# A nanobody on ribosomal protein bS6: side chains at a computed interface

The target is the small ribosomal subunit protein bS6 from Alphaproteobacteria, a component of the bacterial ribosome. The binder is a nanobody of 114 residues. Both chains are numbered sequentially from their first residue, so the binder's numbers do not follow an antibody scheme.

Target sequence: MALYEHTFIARQDLSTAQAEGLIEHFQQVLTDNGGSVSDTEYWGLKTMAYKINKNRKGHYAYMRSDAPSAAVQEMERLMRLHDDVMRVLTVRVDEHEEGPSAVIQAKNARDERGPRRDRGPRRD

Starting binder sequence: QVQLVESGGGLVQAGGSLRLSCAASGSIRSAVGVGWYRQAPGKQRELVAAIFLGVDLYYADSVKGRFTLSRDNAKNTVYLQMNSLKPEDTAVYYCNVEGKYDYWGQGTQVTVSS

This is the structural model for those sequences.
Amino acid sequence: MALYEHTFIARQDLSTAQAEGLIEHFQQVLTDNGGSVSDTEYWGLKTMAYKINKNRKGHYAYMRSDAPSAAVQEMERLMRLHDDVMRVLTVRVDEHEEGPSAVIQAKNARDERGPRRDRGPRRD
Amino acid sequence: QVQLVESGGGLVQAGGSLRLSCAASGSIRSAVGVGWYRQAPGKQRELVAAIFLGVDLYYADSVKGRFTLSRDNAKNTVYLQMNSLKPEDTAVYYCNVEGKYDYWGQGTQVTVSS
Repeated sequence: MALYEHTFIARQDLSTAQAEGLIEHFQQVLTDNGGSVSDTEYWGLKTMAYKINKNRKGHYAYMRSDAPSAAVQEMERLMRLHDDVMRVLTVRVDEHEEGPSAVIQAKNARDERGPRRDRGPRRD
Repeated sequence: QVQLVESGGGLVQAGGSLRLSCAASGSIRSAVGVGWYRQAPGKQRELVAAIFLGVDLYYADSVKGRFTLSRDNAKNTVYLQMNSLKPEDTAVYYCNVEGKYDYWGQGTQVTVSS
């Protein structure tokens, strides 16, 4: 059993409901394989810095888990085979923070004071 | 909250090198994207280099082979090694960390003289 943070990106053509359904599906995969999920976040349909498989946007999803490595490996295997999932990242962590993810907790710093993001060239 | 502080900018002769650093106040290990943008006076900001989801590396065509992006998750720091600098690389360089929200540093000036 170890603590993990998971992020995946789903193809842009999904509805919000379909993207949230993917989160529920992979949450169930972890729990069916002996893990637990302490938190999930849907981050919305976000513009990526460059295109992935002709998608300029993707549905971003985030989960925090406490699971056996075998459960995480099975979930990642299924994610990488899933037609709707474009990218997967799992990071083993020593602790989860309570509330929103530690990397990004405040919205306003970028929108009010930072430069606007420009898109890079397409990557396929 | 994540705060980003860039350092390592300055004035350099063409052909020279600089290493930019971006220190984050919190962990960036689970960030979706980390990278560098630049903006020259009167130009739109452009993506220079990025790492997405830990594995996808991107470099703008104008910097390929000259710039190297790296990160040290233990130090919560992102680096941009800039070699063989040209006057057209003159810009303000901004560190960016992406996840639920986007965070930007204040920018560091790079000036390349002929």

## The site and the starting contacts

The site combines a strand surface with nearby loops. The strands offer nonpolar residues (F8, I9, V88, L89, V91) alongside W43, Y60 and the charged E5, E41, K46 and R87. The loops add A49 and Y50, then a stretch from V103 to K107, and R117 further along.

In the starting design, CDR1 reaches E5 and the valines, CDR2 covers A49, Y50, R87 and the nonpolar strand residues, and CDR3 runs past W43 and K46. Every structure and outcome below is a model's computed view of this interface, not a laboratory measurement. Each variant is compared with the working design, the best one so far, and a change is carried forward only when the text says so.

## CDR2 and CDR1 over the strands

The first variant is F52D, in CDR2. F52 packs against the target's A49 and Y50. The F52D variant is predicted to leave this binder less able to bind the target, and the working design stays as it is. The model does not place D52 firmly enough to read its contacts. A likely reason is that a small, charged side chain cannot replace an aromatic one beside A49 and Y50.

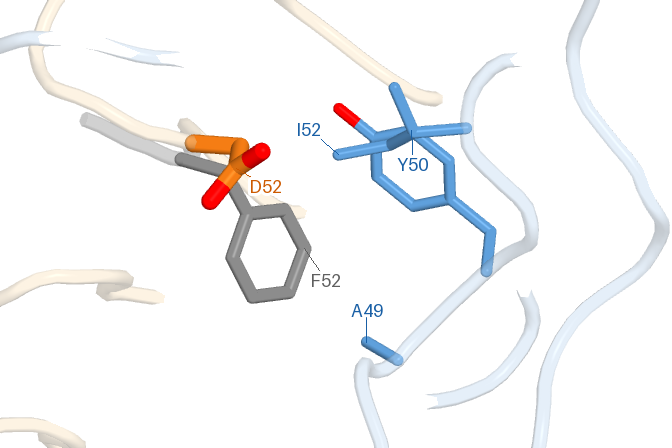
Close-up of F52D near the target's A49, Y50 and I52, laid onto the earlier design's pose, with the old side chain gray, the new one orange and the target residues blue. Here and below, any dashes link polar atoms that lie close in one sampled model; the text counts only contacts that most of the models share.

The next variant joins S30G in CDR1 to Y101N in CDR3. S30 hydrogen-bonds to E5, and Y101 packs on K107. Seemingly, the predicted affinity of S30G + Y101N is lower than that of the working design, which is kept. Neither new residue has a dependable placement. Both changes shrink a side chain that touches the target, but the pair cannot show which one matters.

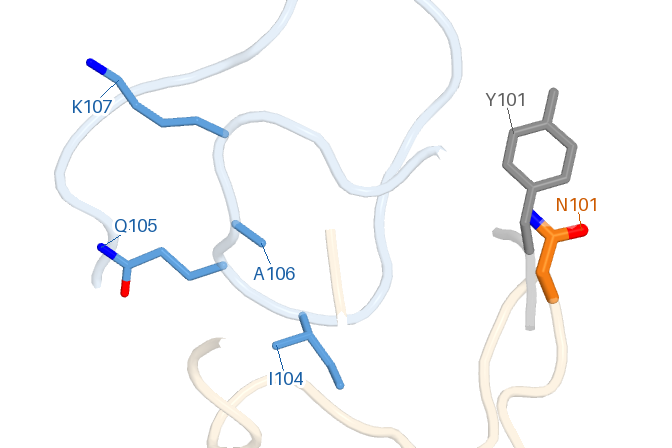
Close-up of Y101N, with the target's I104, Q105, A106 and K107.

R29L, in CDR1, replaces an arginine that packs on V91 and V93. In the event of R29L, affinity for the target will probably stay put, so R29 remains. L29 still packs on V91 but leaves V93, while D56 and Y101 lose their packing on R87 and K107. Leucine is nonpolar and suits a valine neighbor, which may help balance those losses.

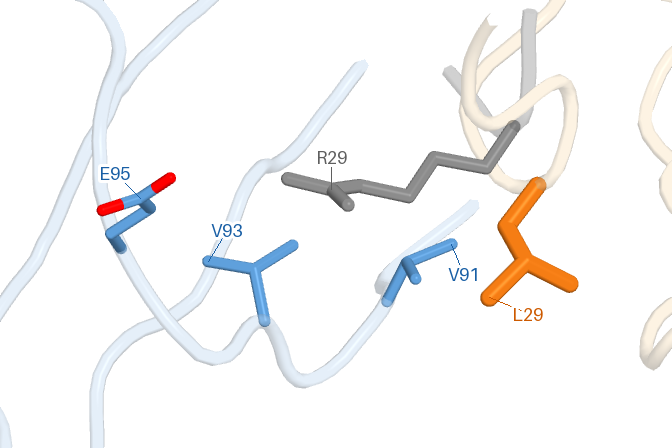
Close-up of R29L, with the target's V91, V93 and E95.

D56Y + V97L pairs a CDR2 change with one in CDR3. D56 packs on R87 and forms a salt bridge with it, whereas V97 has no lasting contact with the target. D56Y + V97L in the binder is expected to lower affinity for the target by a large margin, and neither change is kept. The predicted pose is too uncertain to supply contacts, so the drop stays unexplained and cannot be assigned to either position.

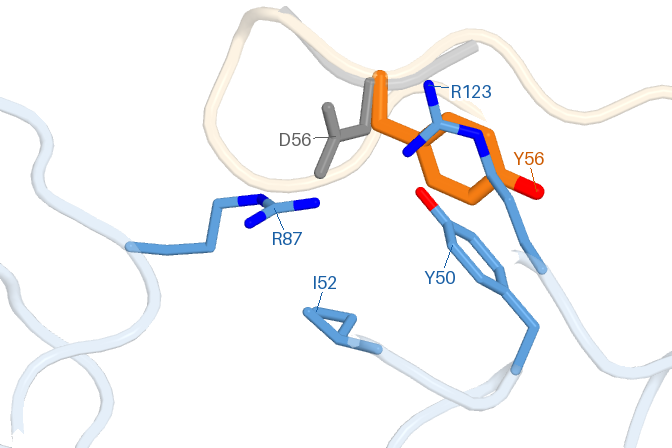
Close-up of D56Y, laid onto the earlier design's pose, with the target's Y50, I52, R87 and R123.

## CDR3 and the target's loops

D102V acts on a CDR3 aspartate that forms a salt bridge with R117. The D102V variant is predicted to leave this binder just as able to bind the target, and D102 stays. V102 only grazes D111, the pose shifts, and contacts made by D56, G99 and Y101 disappear. Valine cannot pair with arginine's charge, so the salt bridge to R117 seems to contribute little here.

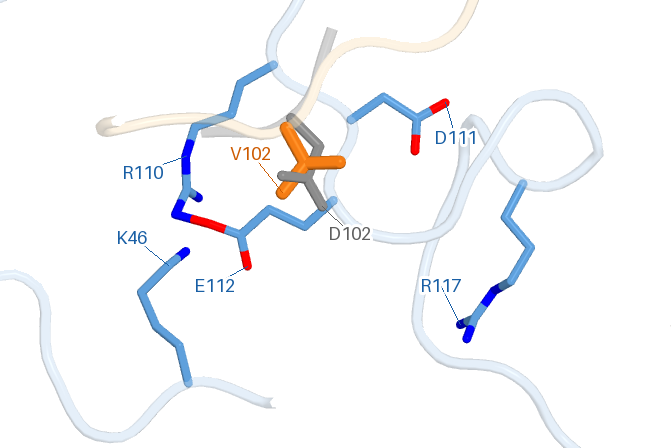
Close-up of D102V, with the target's K46, R110, D111, E112 and R117.

G99V + Y103F changes two more CDR3 residues. G99 makes a backbone hydrogen bond to K46, and Y103 lightly touches V103, A106 and K107. Seemingly, the predicted affinity of this variant is the same as that of the working design, which is retained. V99 brushes W43 and K46, F103 has no lasting contact, and the pose shifts. R29, D56 and Y101 each lose some packing, but E98 gains a salt bridge with K46, an attraction of opposite charges that may offset part of the loss.

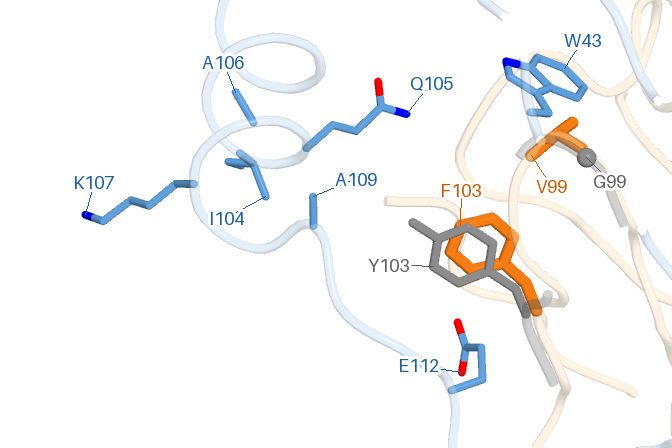
Close-up of G99V and Y103F, with the target's W43, I104, Q105, A106, K107, A109 and E112.

N96W changes a CDR3 asparagine that has no steady contact with the target. In the event of N96W, affinity for the target will probably increase, and W96 joins the working design. It packs on A49, and V32 now packs on T7. R29, D56 and Y101 lose the same packing as in the previous variant, so those contacts do not look decisive. The likely gain is a large aromatic surface against a small nonpolar residue.

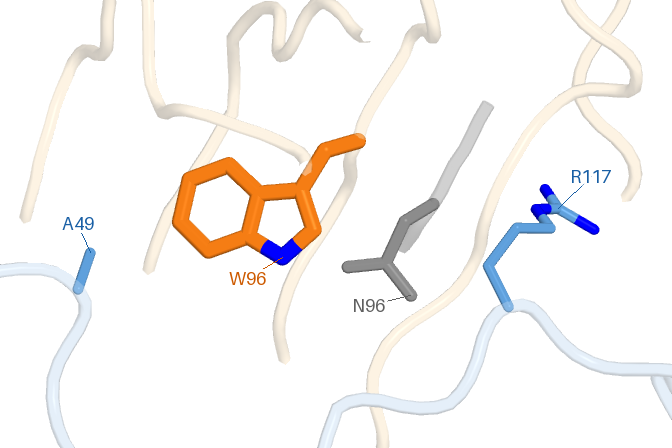
Close-up of N96W, with the target's A49 and R117.

## E5, Y50 and the nonpolar strand residues

S30L returns to CDR1, where S30 hydrogen-bonds to E5. S30L in the binder is expected to lower affinity for the target, so S30 stays. L30 packs on E5, V91 and V103, but the pose shifts and V32 loses T7. More packing does not bring a better result here, perhaps because a nonpolar side chain answers the charge of E5 poorly.

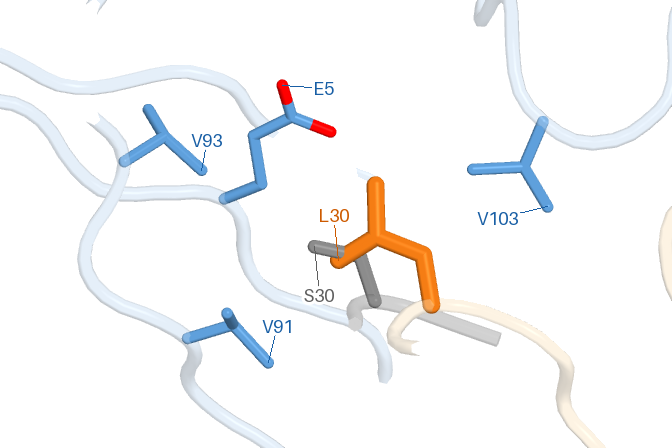
Close-up of S30L, with the target's E5, V91, V93 and V103.

Y58H, in CDR2, replaces a tyrosine that packs on Y50. The Y58H variant is predicted to leave this binder better able to bind the target, and H58 is carried forward. It keeps the packing on Y50, the pose shifts, and D56 again packs on R87. Histidine is smaller and more polar than tyrosine yet still aromatic, but the contacts explain the gain only in part.

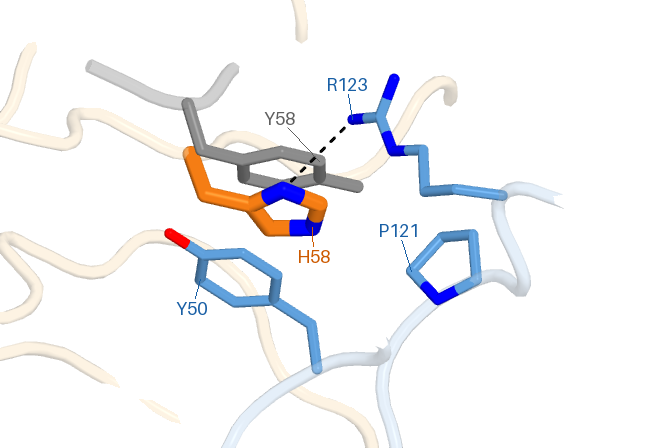
Close-up of Y58H, with the target's Y50, P121 and R123.

W96N + K100P restores the original asparagine at 96 and puts a proline at 100, both in CDR3. W96 packs on A49 and R117; K100 packs on W43 and makes a backbone hydrogen bond to K46. Seemingly, the predicted affinity of this variant is far lower than that of the working design, which keeps W96 and K100. No reliable contacts can be read for either new residue. Losing W96 probably costs something, given the gain from N96W, but the share due to proline is unresolved.

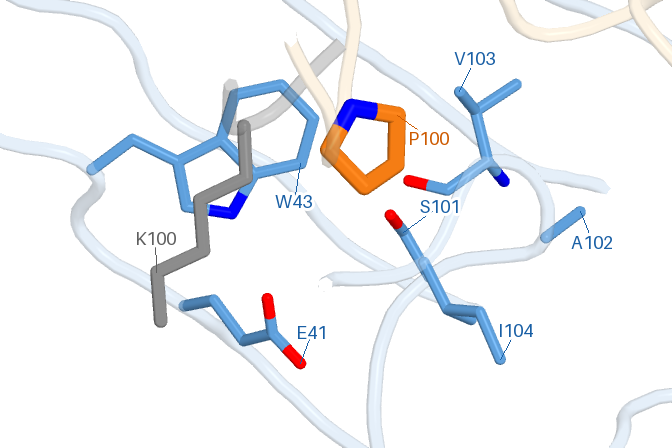
Close-up of K100P, laid onto the earlier design's pose, with the target's E41, W43, S101, A102, V103 and I104.

L53M, in CDR2, changes a leucine that packs on I9, R87 and L89. In the event of L53M, affinity for the target will probably increase, and M53 enters the working design. It packs on T7, I9, R87, V88 and L89, and F52 regains A49, although Y103 loses hydrogen bonds to the backbone of I104 and Q105. Methionine's longer, unbranched nonpolar side chain likely suits this broad strand surface.

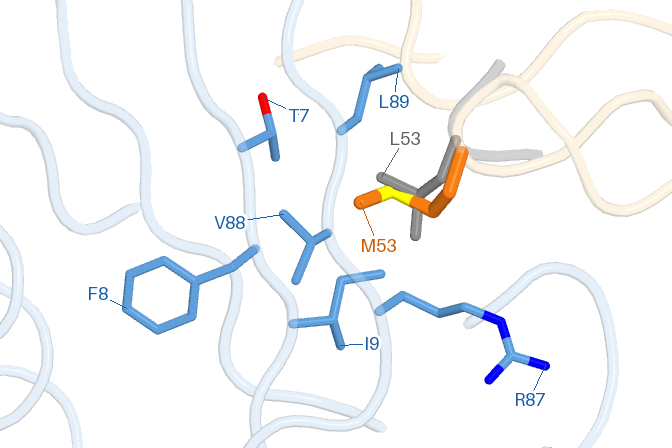
Close-up of L53M, with the target's T7, F8, I9, R87, V88 and L89.

## CDR1 beside E5, and CDR3 beside W43

S30R + H58E changes CDR1 and CDR2 together. S30 hydrogen-bonds to E5, and H58 packs on Y50. S30R + H58E in the binder is expected to leave affinity for the target intact, and neither change is kept. R30 forms salt bridges with E5 and E97, packs on V93 and hydrogen-bonds to the backbone of E95; E58 still packs on Y50. V32, L47 and D102 each lose a contact, which may cancel the new charge pairing, though the two changes cannot be separated.

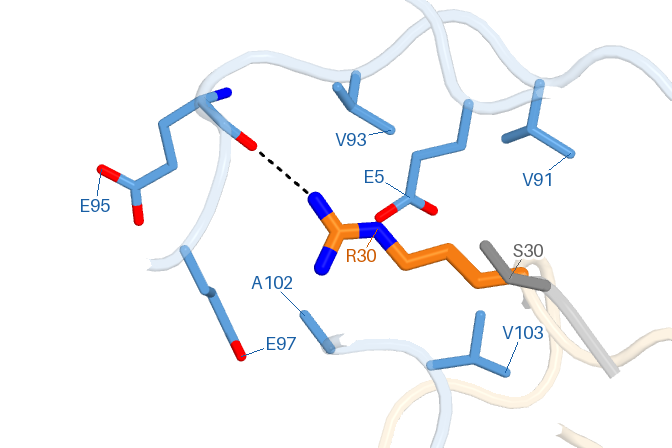
Close-up of S30R, with the target's E5, V91, V93, E95, E97, A102 and V103.

S30H tests the same serine, and its hydrogen bond to E5, alone. The S30H variant is predicted to leave this binder just as able to bind the target, so S30 remains. H30 gives up that bond and packs on V91 and V93, while R29 gains a hydrogen bond to the backbone of R92 and D102 loses its packing on R117. Histidine is both polar and aromatic, which may let it trade one kind of contact for the other.

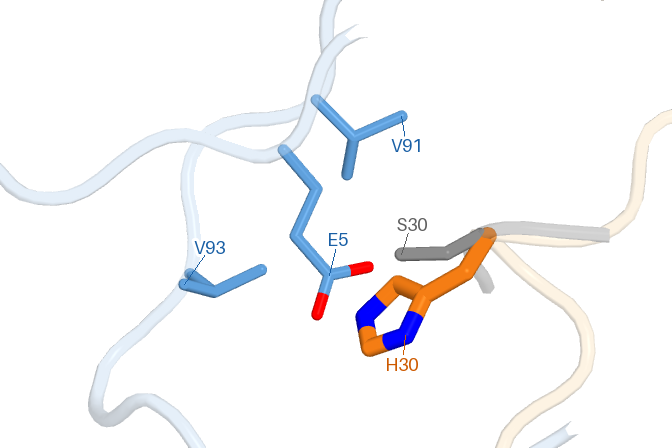
Close-up of S30H, with the target's E5, V91 and V93.

K100T shortens the CDR3 lysine that packs on W43 and makes a backbone hydrogen bond to K46. Seemingly, the predicted affinity of K100T is far lower than that of the working design, which keeps K100. T100 still packs on W43, but the backbone bond is gone, the pose shifts, and L47, F52 and D102 lose contacts. Threonine is short and uncharged, so it probably cannot do the work of lysine.

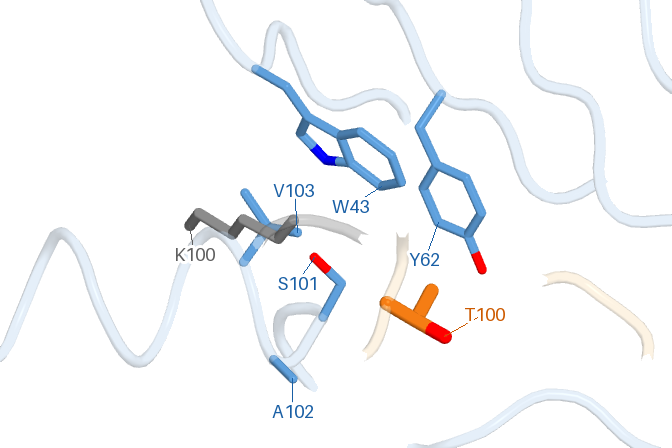
Close-up of K100T, with the old binder laid onto the new pose and the target's W43, Y62, S101, A102 and V103.

G99A adds a methyl group to a CDR3 glycine that lightly touches W43, K46 and V103. In the event of G99A, affinity for the target will probably stay put, and G99 is retained. A99 packs on V103 and I104, while L47 loses Y50. The small nonpolar gain may simply balance that loss.

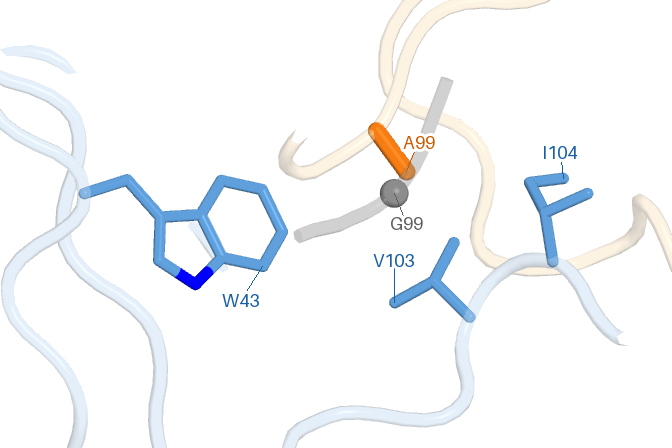
Close-up of G99A, with the target's W43, V103 and I104.

G99Q places a longer, polar side chain at the same glycine, with the same light contacts to begin with. G99Q in the binder is expected to leave affinity for the target intact, and again G99 stays. Q99 packs on W43, and L47 again loses Y50. The added size finds a contact but apparently no net advantage.

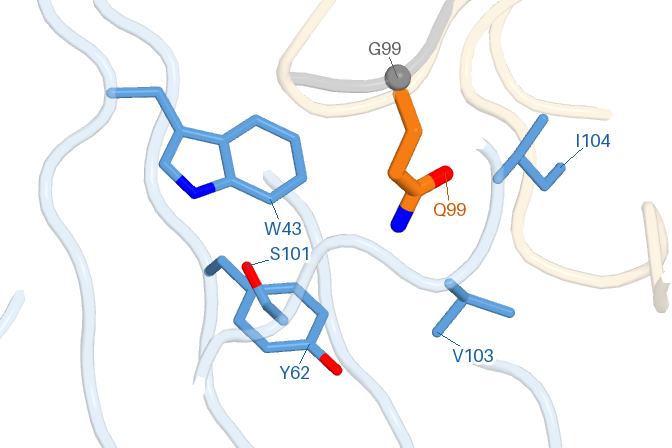
Close-up of G99Q, with the target's W43, Y62, S101, V103 and I104.

## R87, K46 and E41

F52H + D56W changes two CDR2 residues. F52 packs on I9, M48, A49, Y50 and I52; D56 hydrogen-bonds to Y50 and both packs on R87 and forms a salt bridge with it. The F52H + D56W variant is predicted to leave this binder better able to bind the target, and both changes are carried forward. H52 packs on Y50 and hydrogen-bonds to R87, and W56 packs on R87. R29 gains the backbone of R92, and M53 gains F8. Aromatic packing on R87 may make up for the lost salt bridge, but the pair does not reveal how much each change contributes.

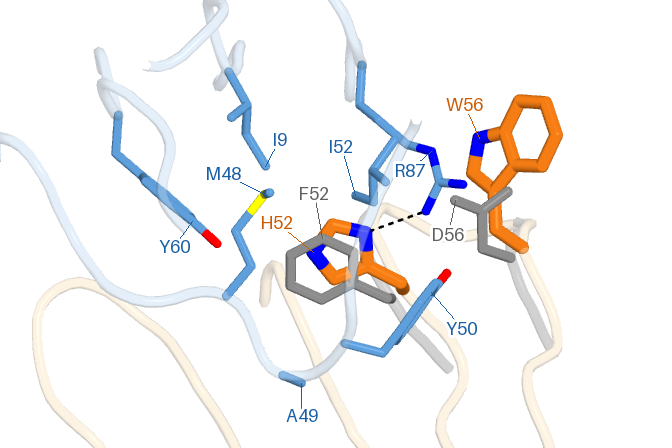
Close-up of F52H and D56W, with the target's I9, M48, A49, Y50, I52, Y60 and R87.

E98Y, in CDR3, removes a glutamate that forms a salt bridge with K46. Seemingly, the predicted affinity of E98Y is far lower than that of the working design, which keeps E98. Y98 packs on K46 and Y60 and hydrogen-bonds to the backbone of T47, yet the pose shifts and R29, H52 and M53 lose contacts. Tyrosine has no negative charge to offer K46, which likely outweighs its new packing.

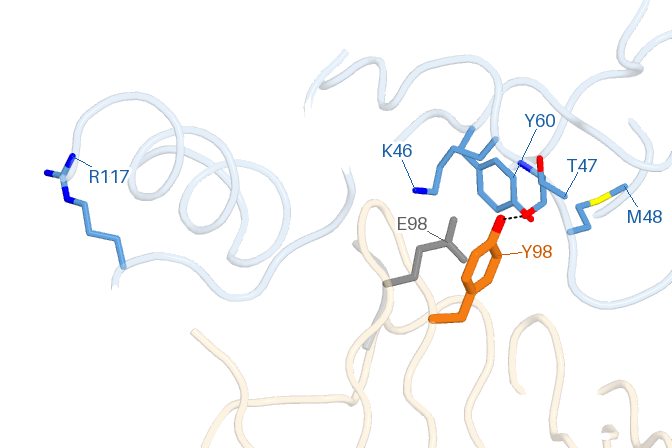
Close-up of E98Y, with the target's K46, T47, M48, Y60 and R117.

K100R keeps a positive charge at the lysine that packs on W43 and makes a backbone hydrogen bond to K46. In the event of K100R, affinity for the target will probably stay put, and K100 remains. R100 packs on W43 and forms a salt bridge with E41, though the backbone bond to K46 is no longer seen and R29 loses the backbone of R92. Similar length and the same charge probably explain why arginine is tolerated.

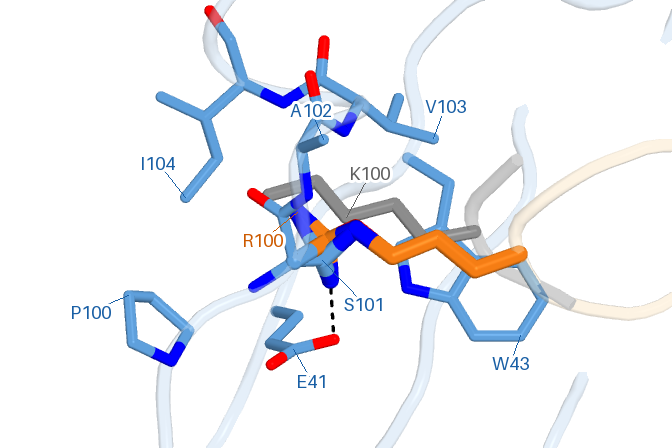
Close-up of K100R, with the target's E41, W43, P100, S101, A102, V103 and I104.

## What this target wants from a binder

The best design overall carries N96W, Y58H, L53M, F52H and D56W. Its affinity is predicted to be far higher than that of the starting design, and its modelled interface is confident.

Best design sequence: QVQLVESGGGLVQAGGSLRLSCAASGSIRSAVGVGWYRQAPGKQRELVAAIHMGVWLHYADSVKGRFTLSRDNAKNTVYLQMNSLKPEDTAVYYCWVEGKYDYWGQGTQVTVSS

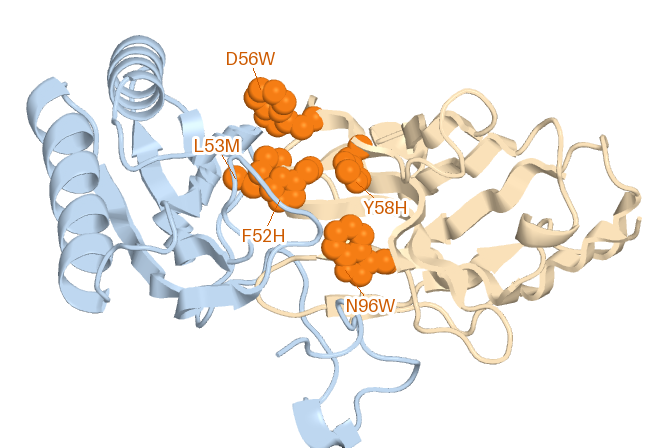
The whole complex, with the target pale blue, the binder pale orange and the side chains that differ from the starting design shown as orange spheres.

The predictions favor a nonpolar, flexible side chain at binder position 53, where methionine spreads over T7, F8, I9, V88 and L89, and a large aromatic one at 96 against A49. They also favor keeping two charges in CDR3. A negative residue at 98 faces K46, and tyrosine there is costly despite its extra contacts. A long, positive residue at 100 lies along W43: arginine matches lysine, while threonine is far worse.

Around Y50 and R87, position 52 seems to need an aromatic ring rather than an acid, and histidine at 58 is preferred to tyrosine. Histidine at 52 and tryptophan at 56 do well together, but their separate effects are unknown. Tyrosine at 56 is tested only alongside V97L, in a variant that fares far worse, so aromatic residues at 56 are not a safe general rule.

Position 30, near E5, accepts serine or histidine, and arginine is tolerated in combination with H58E; leucine is best avoided. Positions 29, 99 and 102 look forgiving in the variants tried, so they offer less to gain. The broader lesson is that a new contact helps only when the rest of the interface holds: several variants add packing and still fall behind, most clearly when a charge facing the target is lost.